Designing a nanobody against leucine-rich repeat-containing protein 45-like

How can a binder hold a mostly helical surface where nonpolar side chains lie among serines and charged groups? It must cover the nonpolar parts while compensating any polar group it removes from water. That is the problem posed by this site on leucine-rich repeat-containing protein 45-like isoform X1, from Euteleostomi.

The target sequence, possibly a single domain: MEDFRRTYLRLCKESGVEPQESMVARLQGGGAQGSSLDLSGQSLSAETCSVLARAFQRDTVFTEVLLSDCMLSEEGAKVLLSGLSGNTTVKVLDLKGNNLRSTGAEVLGKLLALNKTLRR

The starting nanobody: EVQLVESGGGQVETGGSLRLSCQASGSLDSLNNVAWFRQRPGKEREFVATIWILNDVATYGSSVKGRFTISRDNAKSTVYLQMNSLKPEDTAVYYCYAKKGRTESWGQGTQVTVSS

The two are predicted to dock like this:
Amino acid sequence: MEDFRRTYLRLCKESGVEPQESMVARLQGGGAQGSSLDLSGQSLSAETCSVLARAFQRDTVFTEVLLSDCMLSEEGAKVLLSGLSGNTTVKVLDLKGNNLRSTGAEVLGKLLALNKTLRR
Amino acid sequence: EVQLVESGGGQVETGGSLRLSCQASGSLDSLNNVAWFRQRPGKEREFVATIWILNDVATYGSSVKGRFTISRDNAKSTVYLQMNSLKPEDTAVYYCYAKKGRTESWGQGTQVTVSS
């Protein structure tokens, strides 16, 4: 698999989305190590969530995805979680600190009901 | 493994509208998402729109947001791309894409040509 920073940039180009500079810096600075993707503390735009959803719908090397305190909008969270519905590699998803309310919780419930790999 | 058949392409003048259809061989509810991509002559394939089956959320490529709408009709096992306010730069071959589990499927493509 290619470096996840390259994947992010390629999918941004494919979608016409301007890559977030802070996201690129995080991925260069060790946010993607081995089977862990740690983007905690990064403010993720809805556009970036859409790009990540497309990345995750394919199996990646990551078994752990940490997204605590990412300032997720309800729309961004819905899109991101939708992309994980078919993912078979991620076992741990950390969403603490994003204030997901009714809509995000509903989508998370649907995802957990359908995805046999995801445990958290 | 899912067969996808596109239709509805053709020639239209700038400002016009077209609706593309993508018929899937099985139930749409068994899919993760259905999407449209396009390829302009000499360019790399680009993302146009997707609809996520889990919750019917749709997202769009930046160049088509506000002009194109993706939707589905479960009874016909069909996904639509309504294209409004068409521009010459929308001229491309449009491909339907679907993912079922780990299997990705592509349609044959349908040509859309927007004349000035």

All structures and binding outcomes here are computed, not measured. Numbering is sequential along each chain and follows no antibody scheme. Each step makes replacements in the parent sequence, the best nanobody so far.

Step 1. What happens with Asn33Tyr in CDR1 and Trp52Leu in CDR2?

Result: The variant scores far below the parent sequence. In the parent, Asn33 hydrogen-bonds to target Gln57, and Trp52 lies against target Ala53, Gln57, Ser82 and Gly83. The variant cannot be placed reliably, perhaps because leucine covers less surface or tyrosine crowds the site.

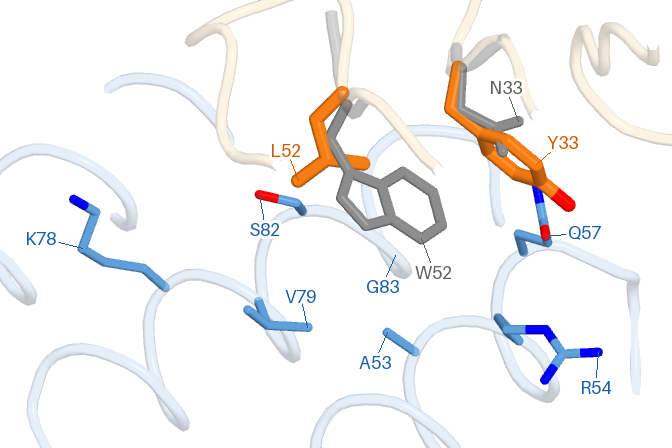
Trp52Leu and Asn33Tyr overlaid on the parent pose near target Ala53, Gln57 and Ser82, with old side chains gray, new ones orange and target residues blue. Each close-up shows one of several predicted models, with close polar atoms joined by dashes; only those that persist from model to model count as bonds in the text.

Step 2. How does Arg102Asn in CDR3 fare?

Result: It is expected to be a stronger binder and becomes the parent sequence. Arginine forms a salt bridge with target Asp59 and a hydrogen bond with target Thr88, whereas the shorter, neutral asparagine only grazes them. These contacts do not explain the gain.

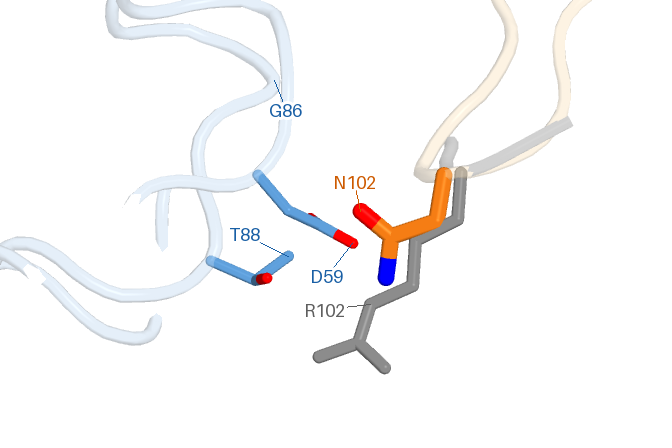
Arg102Asn beside target Asp59, Gly86 and Thr88.

Step 3. What follows from Leu54Met and Asn55Asp, both in CDR2?

Result: The pair scores far below the parent sequence. Leu54 rests against target Lys110 and Leu111, while Asn55 hydrogen-bonds to target Ser82 and touches Val107. No dependable complex emerges for the variant. A charge beside valine may be costly, as may methionine's flexibility.

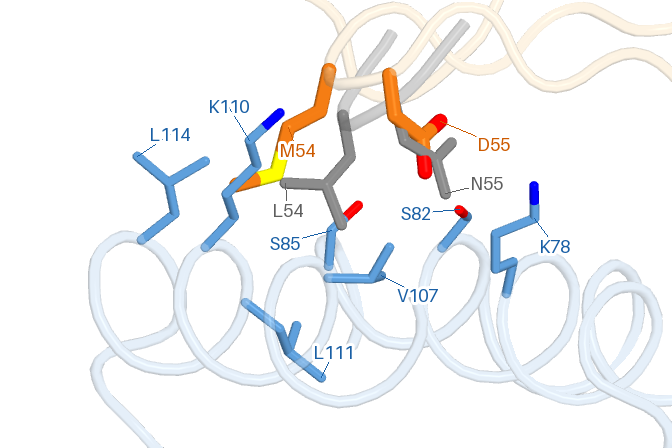
Leu54Met and Asn55Asp overlaid on the parent pose near target Ser82, Val107 and Lys110.

Step 4. What do Asn32Leu in CDR1 and Leu54Phe do?

Result: The variant scores about level with the parent sequence, which stays. Asn32 only brushes target Ser85 and Gly86; leucine packs against both and Gln57. Phe54 keeps leucine's partners and adds target Ser85, Val107 and Leu114, but binder Lys99 stops packing against target Gln57. A ring apparently fits at 54, though broader contact brings this pair no net gain.

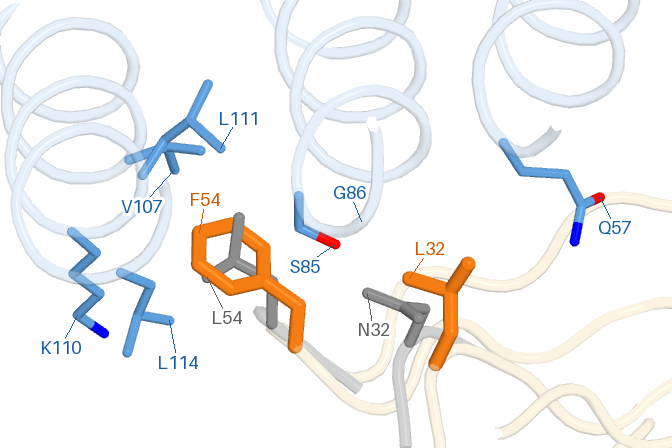
Leu54Phe and Asn32Leu with target Gln57, Ser85, Lys110 and Leu114.

Step 5. How do Asn33Ser and Leu54Pro compare?

Result: A far weaker binder is expected, with no reliable placement. Serine may be too short to reach target Gln57, and proline may distort the loop facing target Lys110 and Leu111.

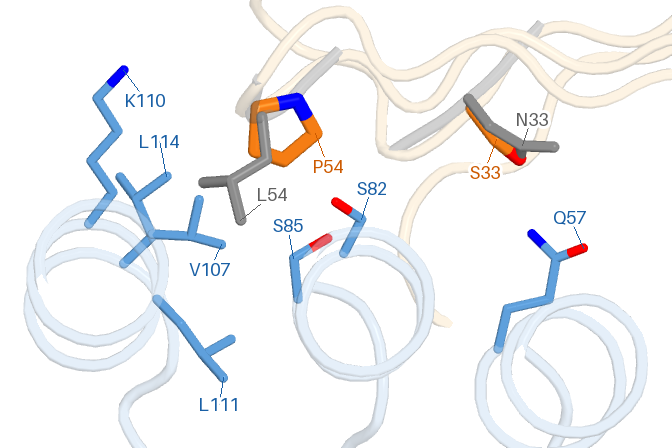
Leu54Pro and Asn33Ser overlaid on the parent pose near target Gln57, Lys110 and Leu111.

Step 6. What about Leu54Asp with Asn55Thr?

Result: This scores far below the parent sequence, and its arrangement on the target is uncertain. Both leucine's nonpolar packing and asparagine's hydrogen bond to target Ser82 are plausibly lost.

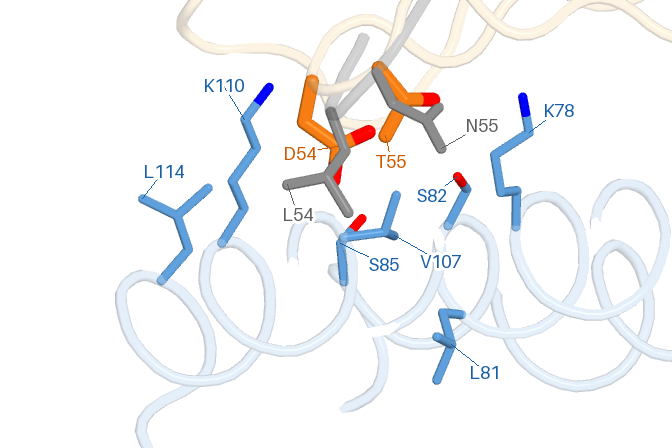
Leu54Asp and Asn55Thr overlaid on the parent pose near target Ser82, Val107 and Lys110.

Step 7. Where do Asn32Asp and Leu54Thr leave the design?

Result: It scores far below the parent sequence and has no convincing complex. Asn32 has little contact to lose, so suspicion falls on the smaller, more polar threonine facing target Leu111, although the new charge at 32 could also matter.

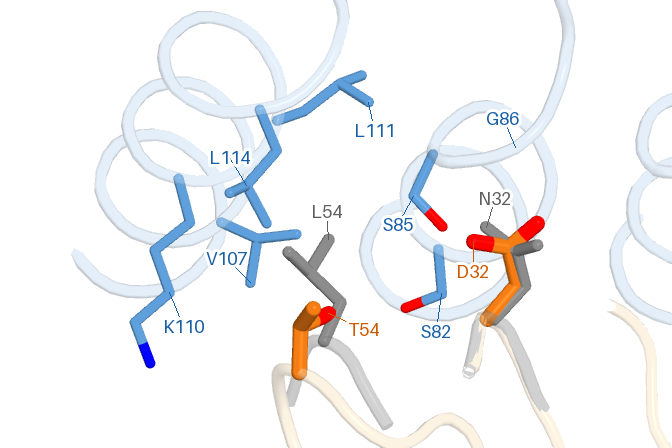
Leu54Thr and Asn32Asp overlaid on the parent pose near target Ser85, Gly86 and Leu111.

Step 8. What comes of the neighbouring replacements Asn32His and Asn33Gln?

Result: The variant is expected to be a much weaker binder, and its contacts are unresolved. Glutamine keeps the amide but extends it by one carbon, which may spoil the hydrogen bond to target Gln57. Histidine could also fit poorly near target Ser85.

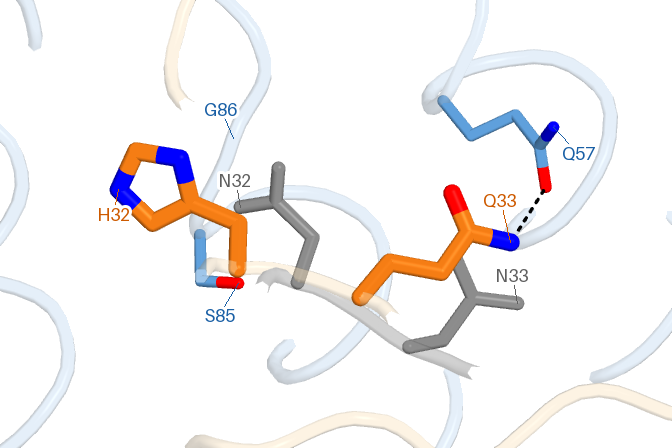
Asn32His and Asn33Gln with target Gln57, Ser85 and Gly86.

Step 9. What does Leu54Asp do alone?

Result: It scores far below the parent sequence, with no trustworthy placement. Target Lys110 might seem to invite an acid, but its hydrocarbon stem and the adjacent Leu111 probably favor a nonpolar partner. This replacement alone could account for step 6.

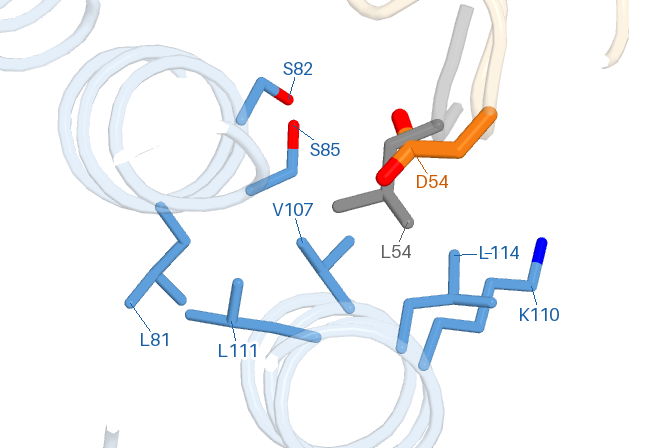
Leu54Asp overlaid on the parent pose near target Lys110, Leu111 and Leu114.

Step 10. How does Trp52His fare alongside Asn102Tyr?

Result: Much weaker binding is predicted, and the complex is poorly defined. In the parent, Trp52 spans target Ala53, Arg54, Gln57, Ser82 and Gly83, while Asn102 makes little contact. Histidine's smaller, more polar ring probably cannot cover that patch, though tyrosine may share the blame.

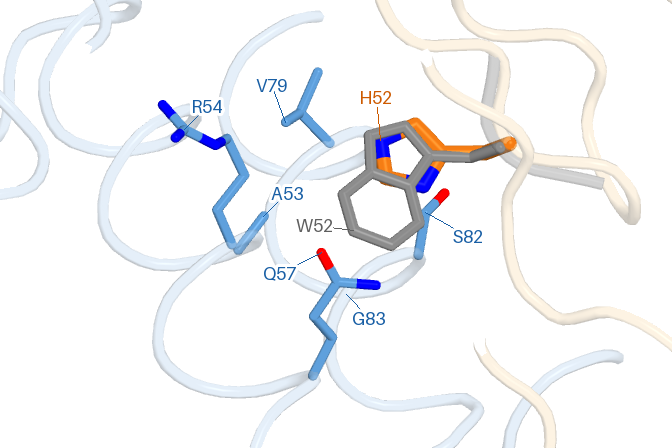
Trp52His overlaid on the parent pose near target Ala53, Arg54, Gln57 and Gly83.

Step 11. What is the effect of Trp52Ala and Leu54Ile?

Result: The variant scores far below the parent sequence and cannot be positioned with confidence. Alanine removes the whole ring at 52, the likelier cause, but isoleucine's different branching may also disturb packing against target Lys110 and Leu111.

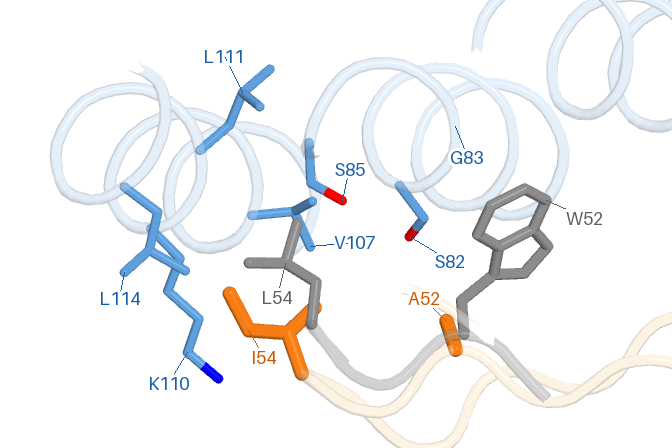
Trp52Ala and Leu54Ile overlaid on the parent pose near target Ser82, Gly83 and Leu111.

Step 12. What happens with Thr59Asn in CDR2 and Asn102Val?

Result: A far weaker binder is expected, with uncertain geometry. Binder Thr59 hydrogen-bonds to target Ser50 and packs against it and Val79, a setting suited to its hydroxyl and methyl groups. Asparagine may not fill both roles; valine's contribution is unknown.

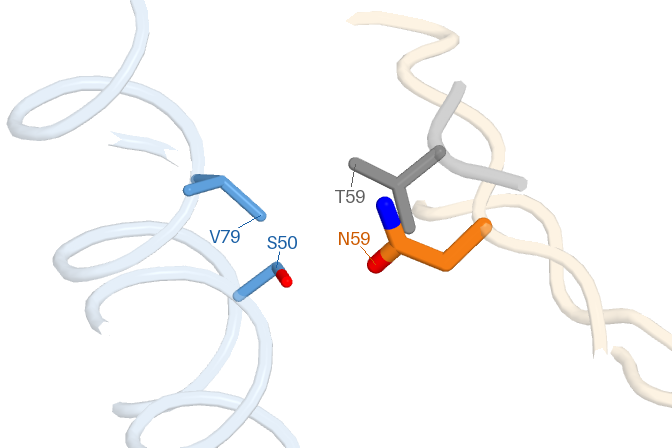
Thr59Asn beside target Ser50 and Val79.

Step 13. How do two leucines, Asn33Leu and Asn55Leu, perform?

Result: They score below the parent sequence. Leu33 touches target Gln57, and Leu55 touches target Ser82, Val107 and Lys110, but both asparagine hydrogen bonds disappear. So does the bond from binder Thr59 to target Ser50. The added packing apparently does not repay these losses.

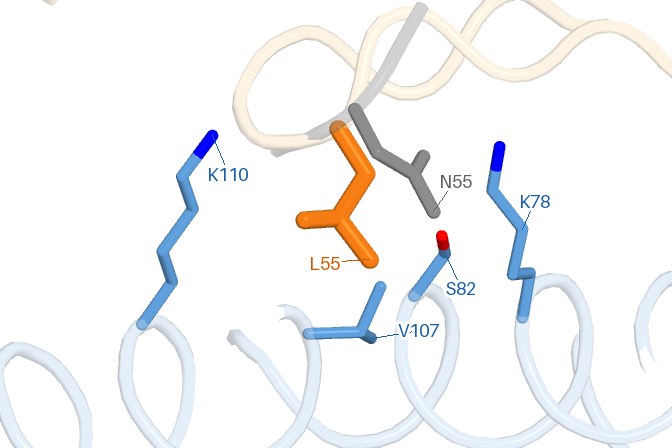
Asn55Leu among target Lys78, Ser82, Val107 and Lys110.

Step 14. What if Asn33Leu is paired with Lys99Phe in CDR3?

Result: This scores far below the parent sequence and gives no dependable complex. Lys99 lies against target Gln57 and hydrogen-bonds to its backbone, while Asn33 also bonds to that residue. Neither new side chain can make such bonds, which may explain the drop.

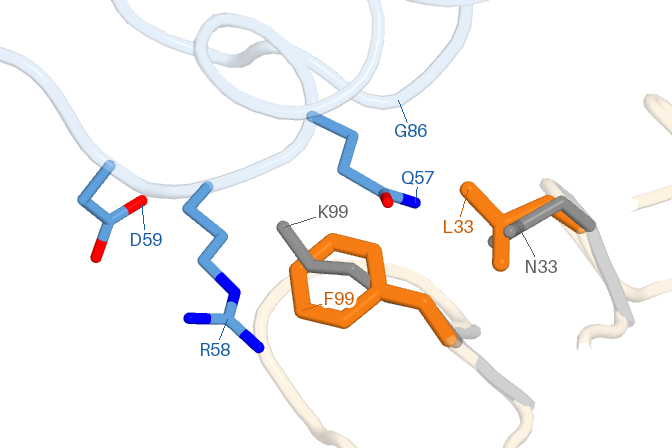
Lys99Phe and Asn33Leu overlaid on the parent pose near target Gln57, Arg58 and Asp59.

Step 15. What follows from Leu54Trp with Tyr97Pro in CDR3?

Result: The variant scores above the parent sequence and takes its place. Trp54 keeps contact with target Lys110 and Leu111, adds Ser82, Ser85, Val107 and Leu114, and hydrogen-bonds to Ser85 and the Ser82 backbone. Tyr97 only skims target Gln57, and proline makes no lasting contact. Tryptophan's broad ring and NH group therefore seem the likelier cause, though the two replacements are not tested apart.

Elsewhere, binder Trp52 trades packing for a hydrogen bond with target Gln57. Binder Val57 gains contact with target Ser82, binder Ser62 gains a bond to the target Ser15 backbone, and binder Thr59 stops packing against target Ser50.

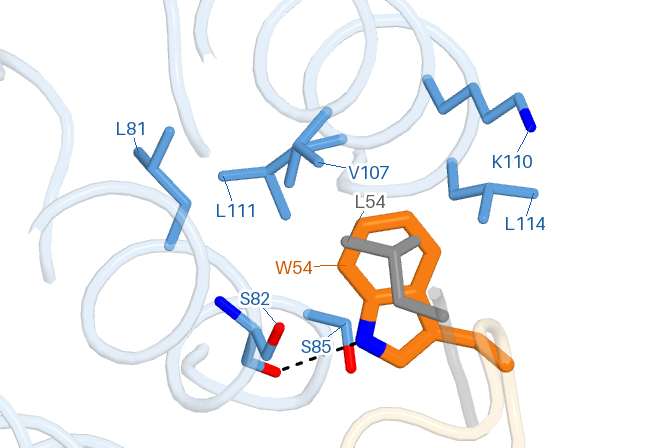
Leu54Trp among target Ser82, Ser85, Lys110 and Leu114.

Step 16. What do Asn55Phe and Asn102Gln do together?

Result: The variant is expected to be a stronger binder, and both replacements are kept. Phe55 gives up the hydrogen bond to target Ser82 but packs against target Lys78, Leu81, Glu106, Val107 and Lys110. Where Asn102 hardly reaches target Asp59, the longer glutamine packs against it and hydrogen-bonds to its side chain and to the target backbone at Gln57, Asp59 and Gly86. Either replacement could supply the gain.

Meanwhile, binder Asn32 gains a hydrogen bond to target Ser85, and Trp52 returns from bonding to packing with target Gln57. Trp54 picks up target Leu81 but loses Val107 and its bond to the Ser82 backbone.

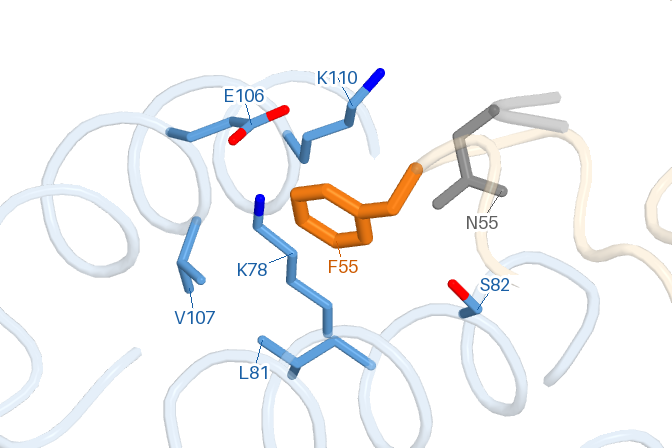
Asn55Phe among target Lys78, Leu81, Glu106, Val107 and Lys110.

The best design overall carries Leu54Trp, Asn55Phe, Tyr97Pro and Arg102Gln. It scores far above the start, and its interface is predicted with confidence.

Its sequence: EVQLVESGGGQVETGGSLRLSCQASGSLDSLNNVAWFRQRPGKEREFVATIWIWFDVATYGSSVKGRFTISRDNAKSTVYLQMNSLKPEDTAVYYCPAKKGQTESWGQGTQVTVSS

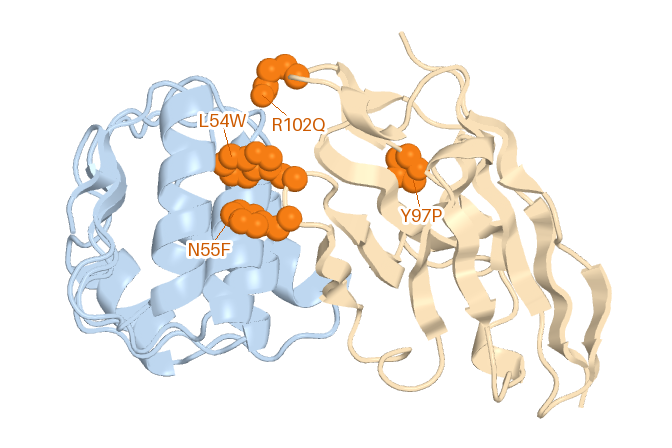
The whole final complex, with the target pale blue, the binder pale orange and side chains that differ from the start as orange spheres.

The predictions favor an aromatic CDR2: Trp52 over target Ala53, Gln57, Ser82 and Gly83, with Trp54 and Phe55 around target Leu81 and Lys110. Around this core they favor polar side chains of suitable reach: Asn33 and Lys99 for target Gln57, Thr59 for target Ser50, and a neutral amide at 102 near target Asp59. The binder's framework residues Phe37, Phe47 and Ser62 meet target Glu14 to Gly16, although replacements there are untested.

The clearest thing to avoid is aspartate at binder position 54. On the less direct evidence of paired replacements, the predictions also disfavor shrinking Trp52, placing proline or threonine at 54, and giving up the hydrogen bonds of Asn33, Thr59 or Lys99.